Target, an RloB domain-containing protein from Streptosporangiaceae: MTVGMLLSFRTANRRRNLDDYDESDEVWCVLDTELDSNLTGRMLAKAGGKVRLALSTPCFDFWLLLHHKDHRAPFQAAGDAEKALKCVLPGWSKGNTRFADFRDGVDDACRRAKAADPEGENHMRNPSTSVWRLVESIQASAKA

Starting binder, a nanobody (VHH): EVQLVESGGGLVQAGGSLRLSCVASGIISSNGLMAWYRQPPGNERDWVATIMGDNTYYADSVKGRFTVSRDNAKNTLYLQMNSLEPEDTATYYCWDHYNFIWGQGTLVTVSS

The predicted pose of the binder on its target:
Amino acid sequence: MTVGMLLSFRTANRRRNLDDYDESDEVWCVLDTELDSNLTGRMLAKAGGKVRLALSTPCFDFWLLLHHKDHRAPFQAAGDAEKALKCVLPGWSKGNTRFADFRDGVDDACRRAKAADPEGENHMRNPSTSVWRLVESIQASAKA
Amino acid sequence: EVQLVESGGGLVQAGGSLRLSCVASGIISSNGLMAWYRQPPGNERDWVATIMGDNTYYADSVKGRFTVSRDNAKNTLYLQMNSLEPEDTATYYCWDHYNFIWGQGTLVTVSS
Repeated sequence: MTVGMLLSFRTANRRRNLDDYDESDEVWCVLDTELDSNLTGRMLAKAGGKVRLALSTPCFDFWLLLHHKDHRAPFQAAGDAEKALKCVLPGWSKGNTRFADFRDGVDDACRRAKAADPEGENHMRNPSTSVWRLVESIQASAKA
Repeated sequence: EVQLVESGGGLVQAGGSLRLSCVASGIISSNGLMAWYRQPPGNERDWVATIMGDNTYYADSVKGRFTVSRDNAKNTLYLQMNSLEPEDTATYYCWDHYNFIWGQGTLVTVSS
């Protein structure tokens, strides 16, 4: 069983716009499907309806990979996205993820993810990620 | 703006069947995540069923009795409820993840 990480994320604009953003914070859950529809169904039962969901198939490593490469081919297993990421970033590991390795690629990642899944709702598509919707939500909040 | 309107609720005897409809008045995702929830009187809203692409998921309490489906041409999500039990009595809500919206609900009452 994948430990589905419930990543609670507060909108980065809260400190800047505390008085302007007095309704409520947006809460997002970032989840991996791992190419496992049964696991995904269990995660949806716990999180759906309560928070916004950003799902990545097979996993979040695919979202990270899109910062460096426009990968479209299906992965055979969930772990293959991690391998692909290590190929473009040989020093990277899950325990050693550096912001500097991804900072400049976020716009490319969003464009690549959105081109493959324009609504961010084709969650089980191999590969796909809707994390770009989370990024757009952050960007929209910063403009307010 | 997109609105969800549920219908098909009513009073039904235990063992009976109902089909709920949820019609969207705007753009929804044809492959998106949509779900049914229910709120029994005086209780929290509980998950019932989810459809996501071609995949469907059900709460244990309804598995085998309820079927979620959608008709993208009609912008409609369905919940077929068979073998209804008094414990299924609740207000049933439609939820759409793409637009992050709820319907207003339709009441289902299952009498003994």

Residues are numbered sequentially along each chain, without an antibody numbering scheme. Every structure and binding verdict here comes from computation, not experiment.

The site on the target includes a helical face from S37 to A45, a loop from G48 to V51, the strand at R52, an acidic loop from E119 to M124, and R133. At the start, the binder's CDR1 meets the acidic loop and L44, while CDR2 lies against the helix, H123 and M124. CDR3 reaches from V51 to R133, and framework aromatics rest on A45 and G49.

## Mutant 1

Q: What does L33W do in the binder's CDR1?

A: It is predicted to be harmless, and the starting design stays. Like leucine, tryptophan packs on the target's L44 and keeps a backbone hydrogen bond to E121. It also reaches A47, G48 and L53, but the contacts do not explain why this brings no gain.

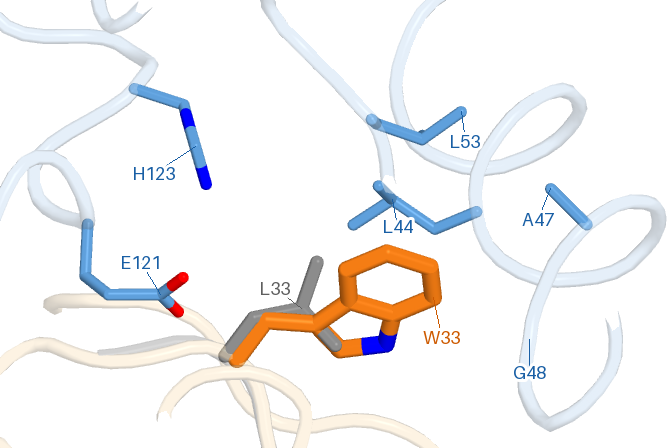
L33W near the target's L44, G48 and E121, with the old side chain gray, the new one orange and target residues blue. In every panel, a dashed line is a polar contact in that particular model; the description keeps to bonds found in a majority of the models.

## Mutant 2

Q: What happens with S29R in CDR1 and N55W in CDR2?

A: Computed binding goes up, and both edits are carried forward. Serine's hydrogen bond to the target's E119 becomes an arginine salt bridge. Tryptophan packs on the target's S37 and M124, which asparagine only grazed. Charge pairing and added surface could each help, but their shares are unknown.

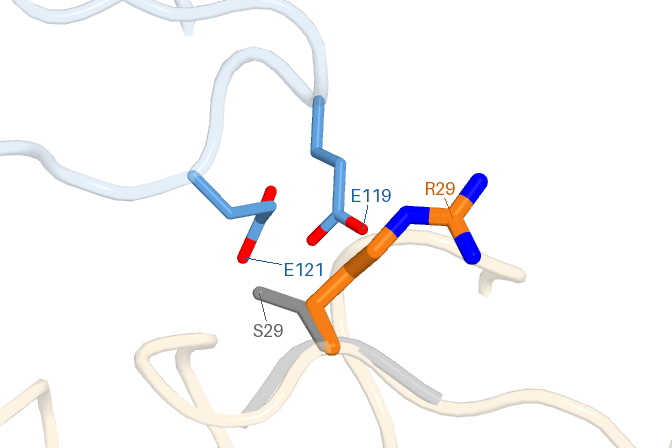
S29R beside the target's E119 and E121.

## Mutant 3

Q: How does G32R fare in CDR1?

A: It scores far below the best design so far. Glycine hardly met the target's E121, and arginine forms a salt bridge with it. However, the binder's L33 and H97 lose their hydrogen bonds to that glutamate, so the new bulk probably disturbs a close fit.

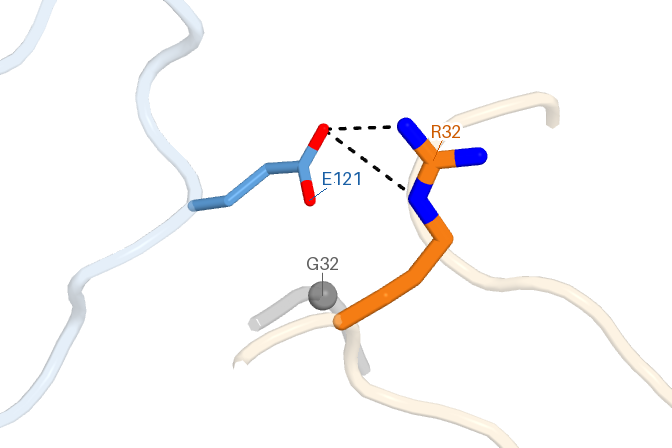
G32R beside the target's E121.

## Mutant 4

Q: What follows from M52L in CDR2?

A: Computed binding goes down, so methionine stays. It packs on the target's L44, H123 and M124, whereas leucine loses L44. A flexible, unbranched chain may fit this space better.

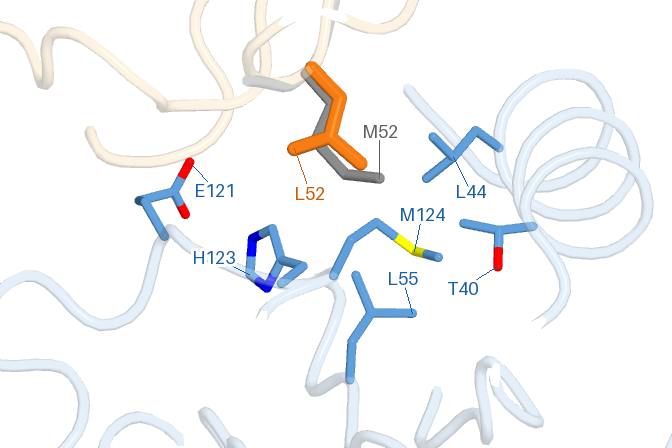
M52L among the target's L44, H123 and M124.

## Mutant 5

Q: What about M52S in CDR2 with W95D in CDR3?

A: The pair is predicted to be very harmful, and no reliable binding pose emerges. Serine shortens the chain that lay on the target's L44, H123 and M124, while aspartate puts charge where a ring covered G48 and G49. Either could be responsible.

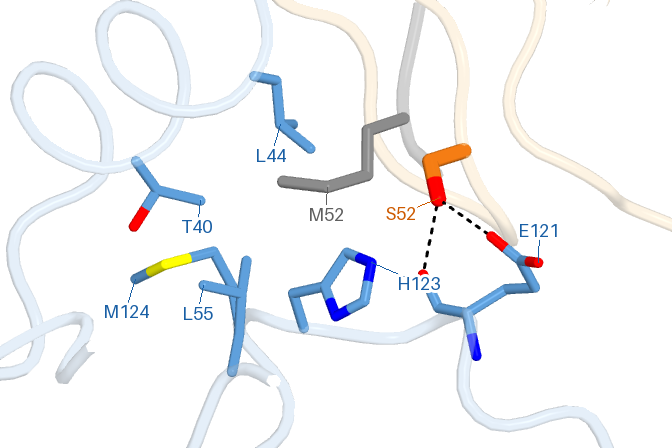
M52S near the target's L44, H123 and M124.

## Mutant 6

Q: What is the effect of M52Y?

A: Computed binding goes down sharply, and the complex cannot be modelled with confidence. A rigid ring may not fit where methionine lies between the target's L44, H123 and M124.

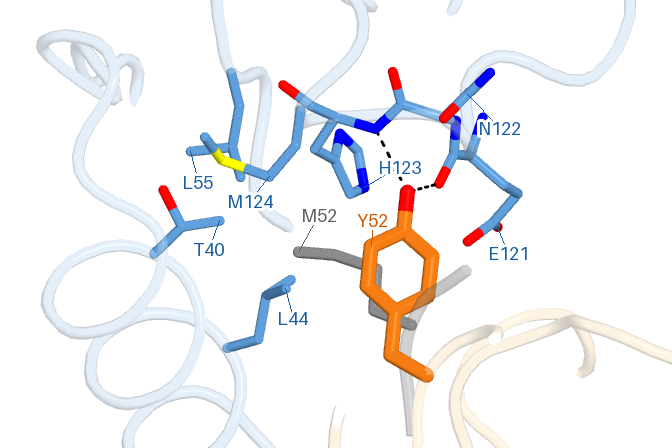
M52Y near the target's L44, H123 and M124.

## Mutant 7

Q: How does Y57F compare in CDR2?

A: It scores level with the best design so far and is not kept. Tyrosine's hydrogen bond to the target's S37 backbone disappears, but phenylalanine still covers G41 and L44 and adds packing on S37 and T40. The ring seems to matter more than the hydroxyl.

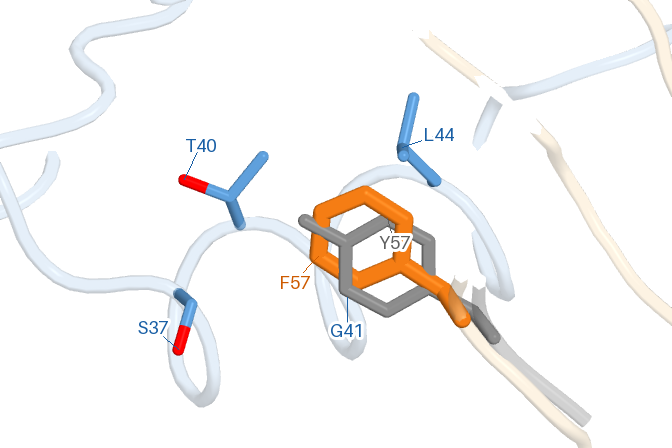
Y57F against the target's S37, T40, G41 and L44.

## Mutant 8

Q: And Y57W at the same position?

A: This edit is predicted to be helpful and is carried forward. Tryptophan keeps tyrosine's hydrogen bond to the target's S37 backbone and its packing on G41 and L44, while adding T40. Glycine leaves the helix surface open, which plausibly suits a broad ring.

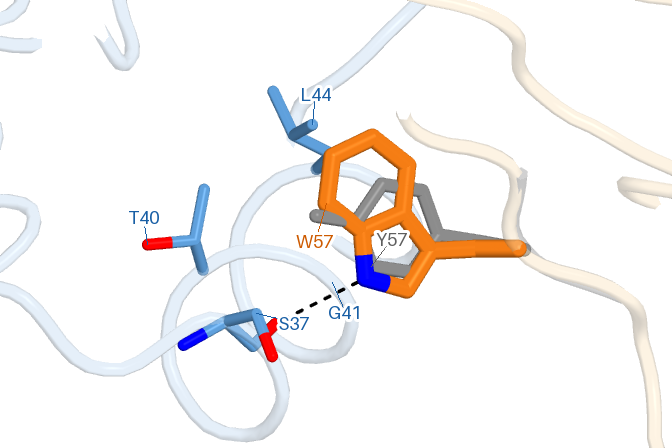
Y57W against the target's S37, T40, G41 and L44.

## Mutant 9

Q: What comes of R29L in CDR1 with W55D in CDR2?

A: The mutant scores far below the best design so far. Arginine's contacts with the target's E119 and E121 vanish with leucine, and aspartate only brushes S37 and M124, where tryptophan packed. The binder's L33 and H97 also lose hydrogen bonds to E121. Neither edit can be singled out.

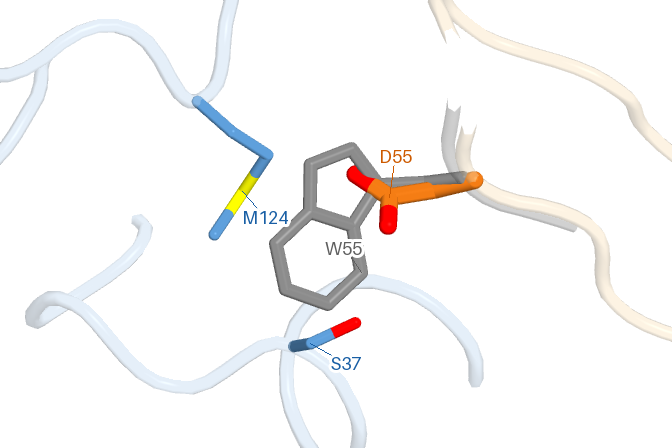
W55D near the target's S37 and M124.

## Mutant 10

Q: What does H97Y do in CDR3?

A: Computed binding goes up, and the edit is carried forward. Histidine hydrogen-bonded to the target's E121 and L53 backbone; tyrosine instead packs on L44 and bonds to its backbone. The binder's R29 also gains a salt bridge with E121, so the benefit may partly reflect rearranged neighbours.

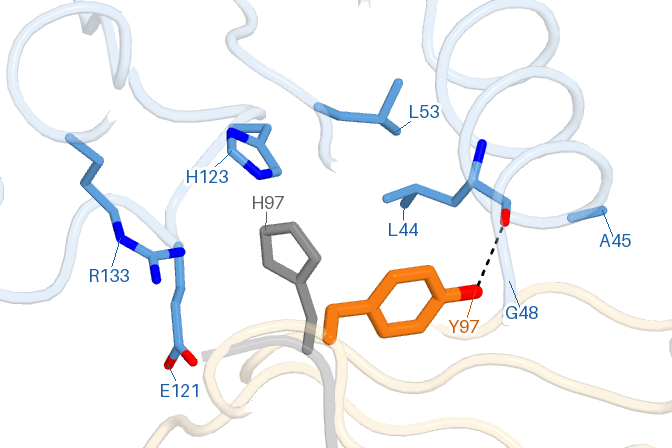
H97Y among the target's L44, L53 and E121.

## Mutant 11

Q: How does Y97L fare?

A: It is predicted to be very harmful. Leucine loses tyrosine's packing and hydrogen bond at the target's L44 and only skims H123, while the binder's R29 loses its E121 salt bridge. Since histidine and tyrosine both do better, the position seems to favor a ring that can hydrogen-bond.

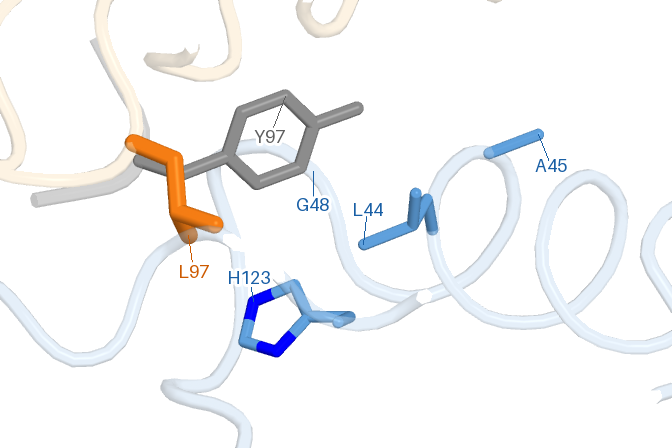
Y97L near the target's L44 and H123.

## Mutant 12

Q: What happens when M52L and W55N are combined in CDR2?

A: Computed binding goes down steeply. Methionine by now spans the target's E121 through M124, but leucine holds only H123. Asparagine keeps tryptophan's contact with M124 and loses S37. M52L was already unfavorable alone, so the part played by W55N is uncertain.

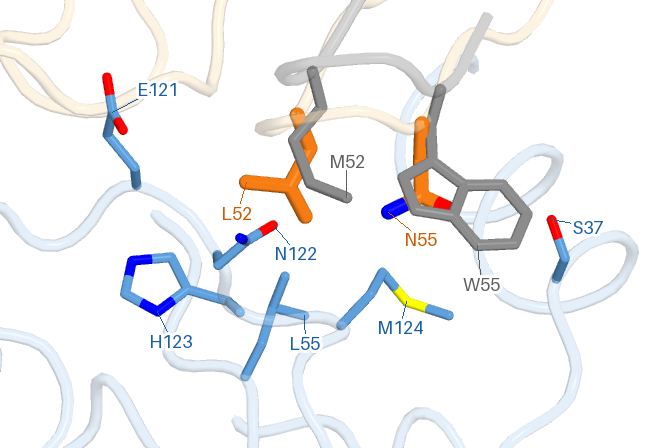
M52L and W55N near the target's S37, H123 and M124.

## Mutant 13

Q: What about W57H in CDR2 with Y97T in CDR3?

A: Together they score far below the best design so far, with no trustworthy pose. Both shrink aromatics that packed on the target's L44 and hydrogen-bonded to the helix backbone. That loss is a plausible cause, though the edits cannot be separated.

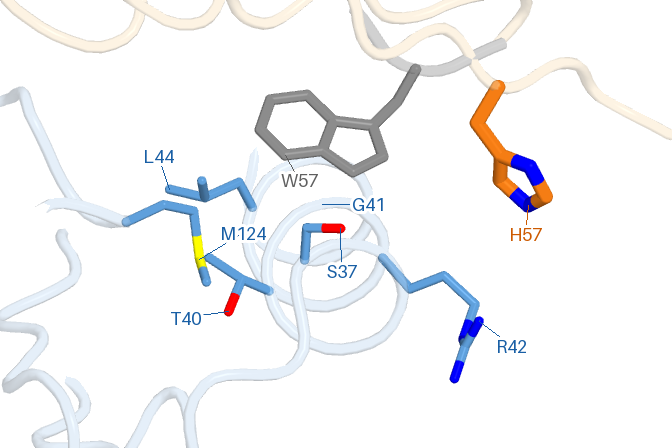
W57H near the target's S37, G41 and L44.

## Mutant 14

Q: What follows from F100I in CDR3?

A: Computed binding goes down by a wide margin. Phenylalanine lies across the target's K50, V51 and R52, while isoleucine reaches only R52. Hydrophobicity alone seems insufficient without the flat ring.

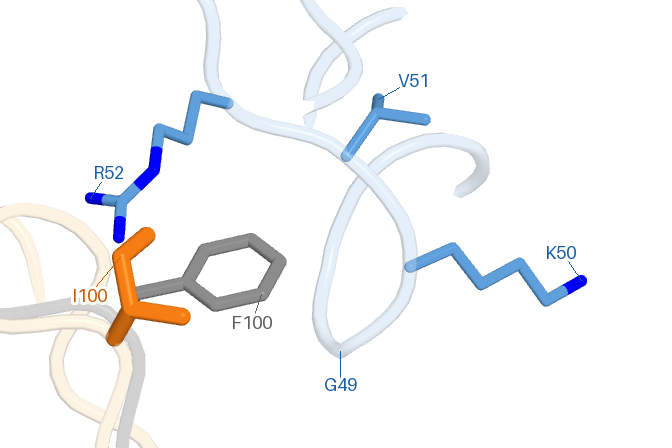
F100I beside the target's K50, V51 and R52.

## Mutant 15

Q: How does T50D compare in CDR2?

A: It is predicted to be severely harmful, leaving the pose uncertain. Threonine packs on the target's L44, and burying a carboxylate against that nonpolar side chain is probably costly.

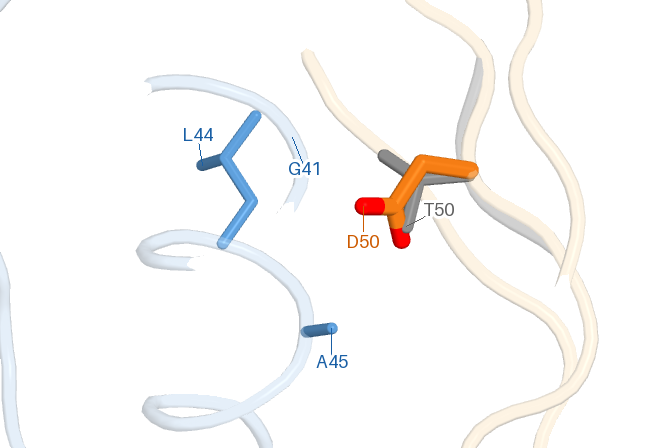
T50D laid onto the earlier design's pose, near the target's G41, L44 and A45.

## Mutant 16

Q: What is the effect of L33V in CDR1?

A: Computed binding holds about steady, and leucine stays. Valine preserves the packing on the target's L44 and E121 and the backbone hydrogen bond to E121. That bond needs no particular side chain, which may explain why both valine and tryptophan are tolerated.

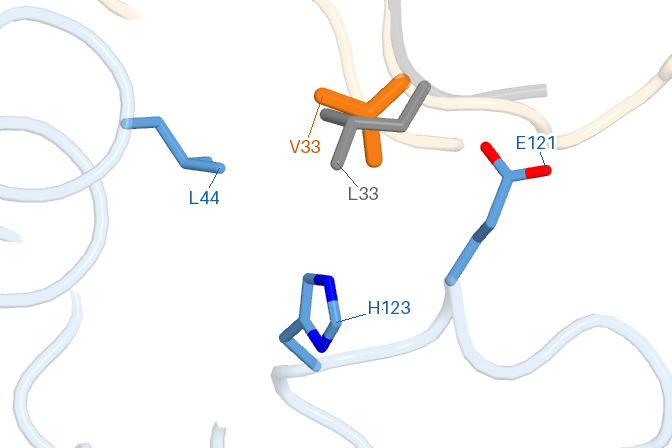
L33V near the target's L44, E121 and H123.

## Mutant 17

Q: What does N31D do in CDR1?

A: The edit is predicted to be harmless and is not kept. Both asparagine and aspartate make only fleeting contact with the target's E121, so the new charge probably sits too far away to matter.

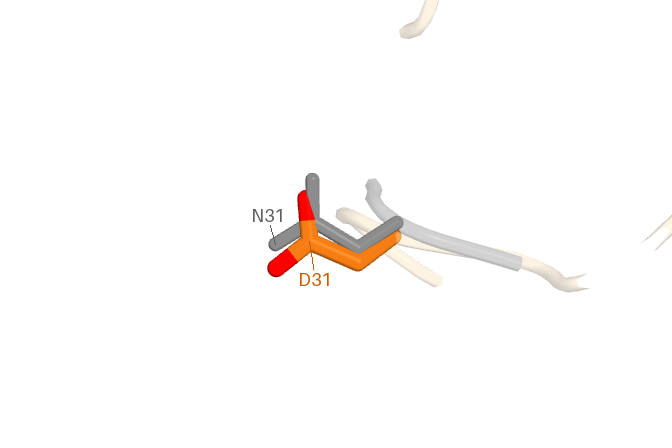
N31D, with no target residue close enough to be drawn.

## Mutant 18

Q: How does F100D fare in CDR3?

A: It scores far below the best design so far, and no dependable pose is found. Although the target's K50 and R52 are positively charged, aspartate apparently cannot replace phenylalanine's packing across them and V51.

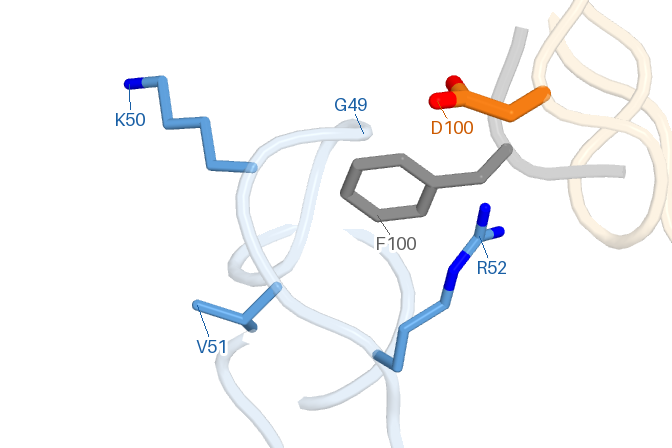
F100D near the target's K50, V51 and R52.

## The overall best design

Mutant 10 is the overall best, carrying S29R, N55W, Y57W and H97Y. Its computed binding is far above that of the start, with a confidently predicted interface.

Final sequence: EVQLVESGGGLVQAGGSLRLSCVASGIIRSNGLMAWYRQPPGNERDWVATIMGDWTWYADSVKGRFTVSRDNAKNTLYLQMNSLEPEDTATYYCWDYYNFIWGQGTLVTVSS

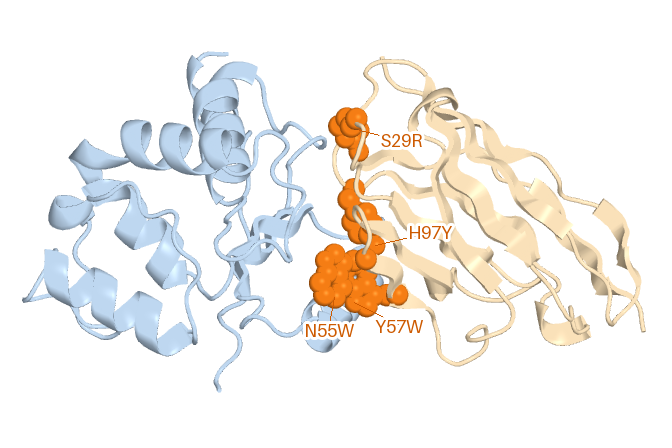
The whole final complex, with the target pale blue, the binder pale orange and side chains that differ from the start as orange spheres.

## What this target wants

The predictions favor aromatic cover for the target's helix. The binder's W57 and Y97 both pack on L44 and hydrogen-bond to the helix backbone. Binder position 100 favors a flat ring across the target's K50 to R52, and position 52 favors flexible methionine against H123 and M124.

The binder's R29, by the target's E119 and E121, and W55, on S37 and M124, are favored as a pair, though neither is tested alone. Binder positions 31 and 33 tolerate the changes tried. The binder's Y37, W47, W95, Y98 and W102 complete the modelled interface, with their individual importance unresolved.

The predictions argue against arginine at binder position 32, leucine or tyrosine at 52, branched aliphatic chains at 97 or 100, and aspartate at 50 or 100. Even beside charged target residues, they favor preserving a close fit over simply adding an opposite charge.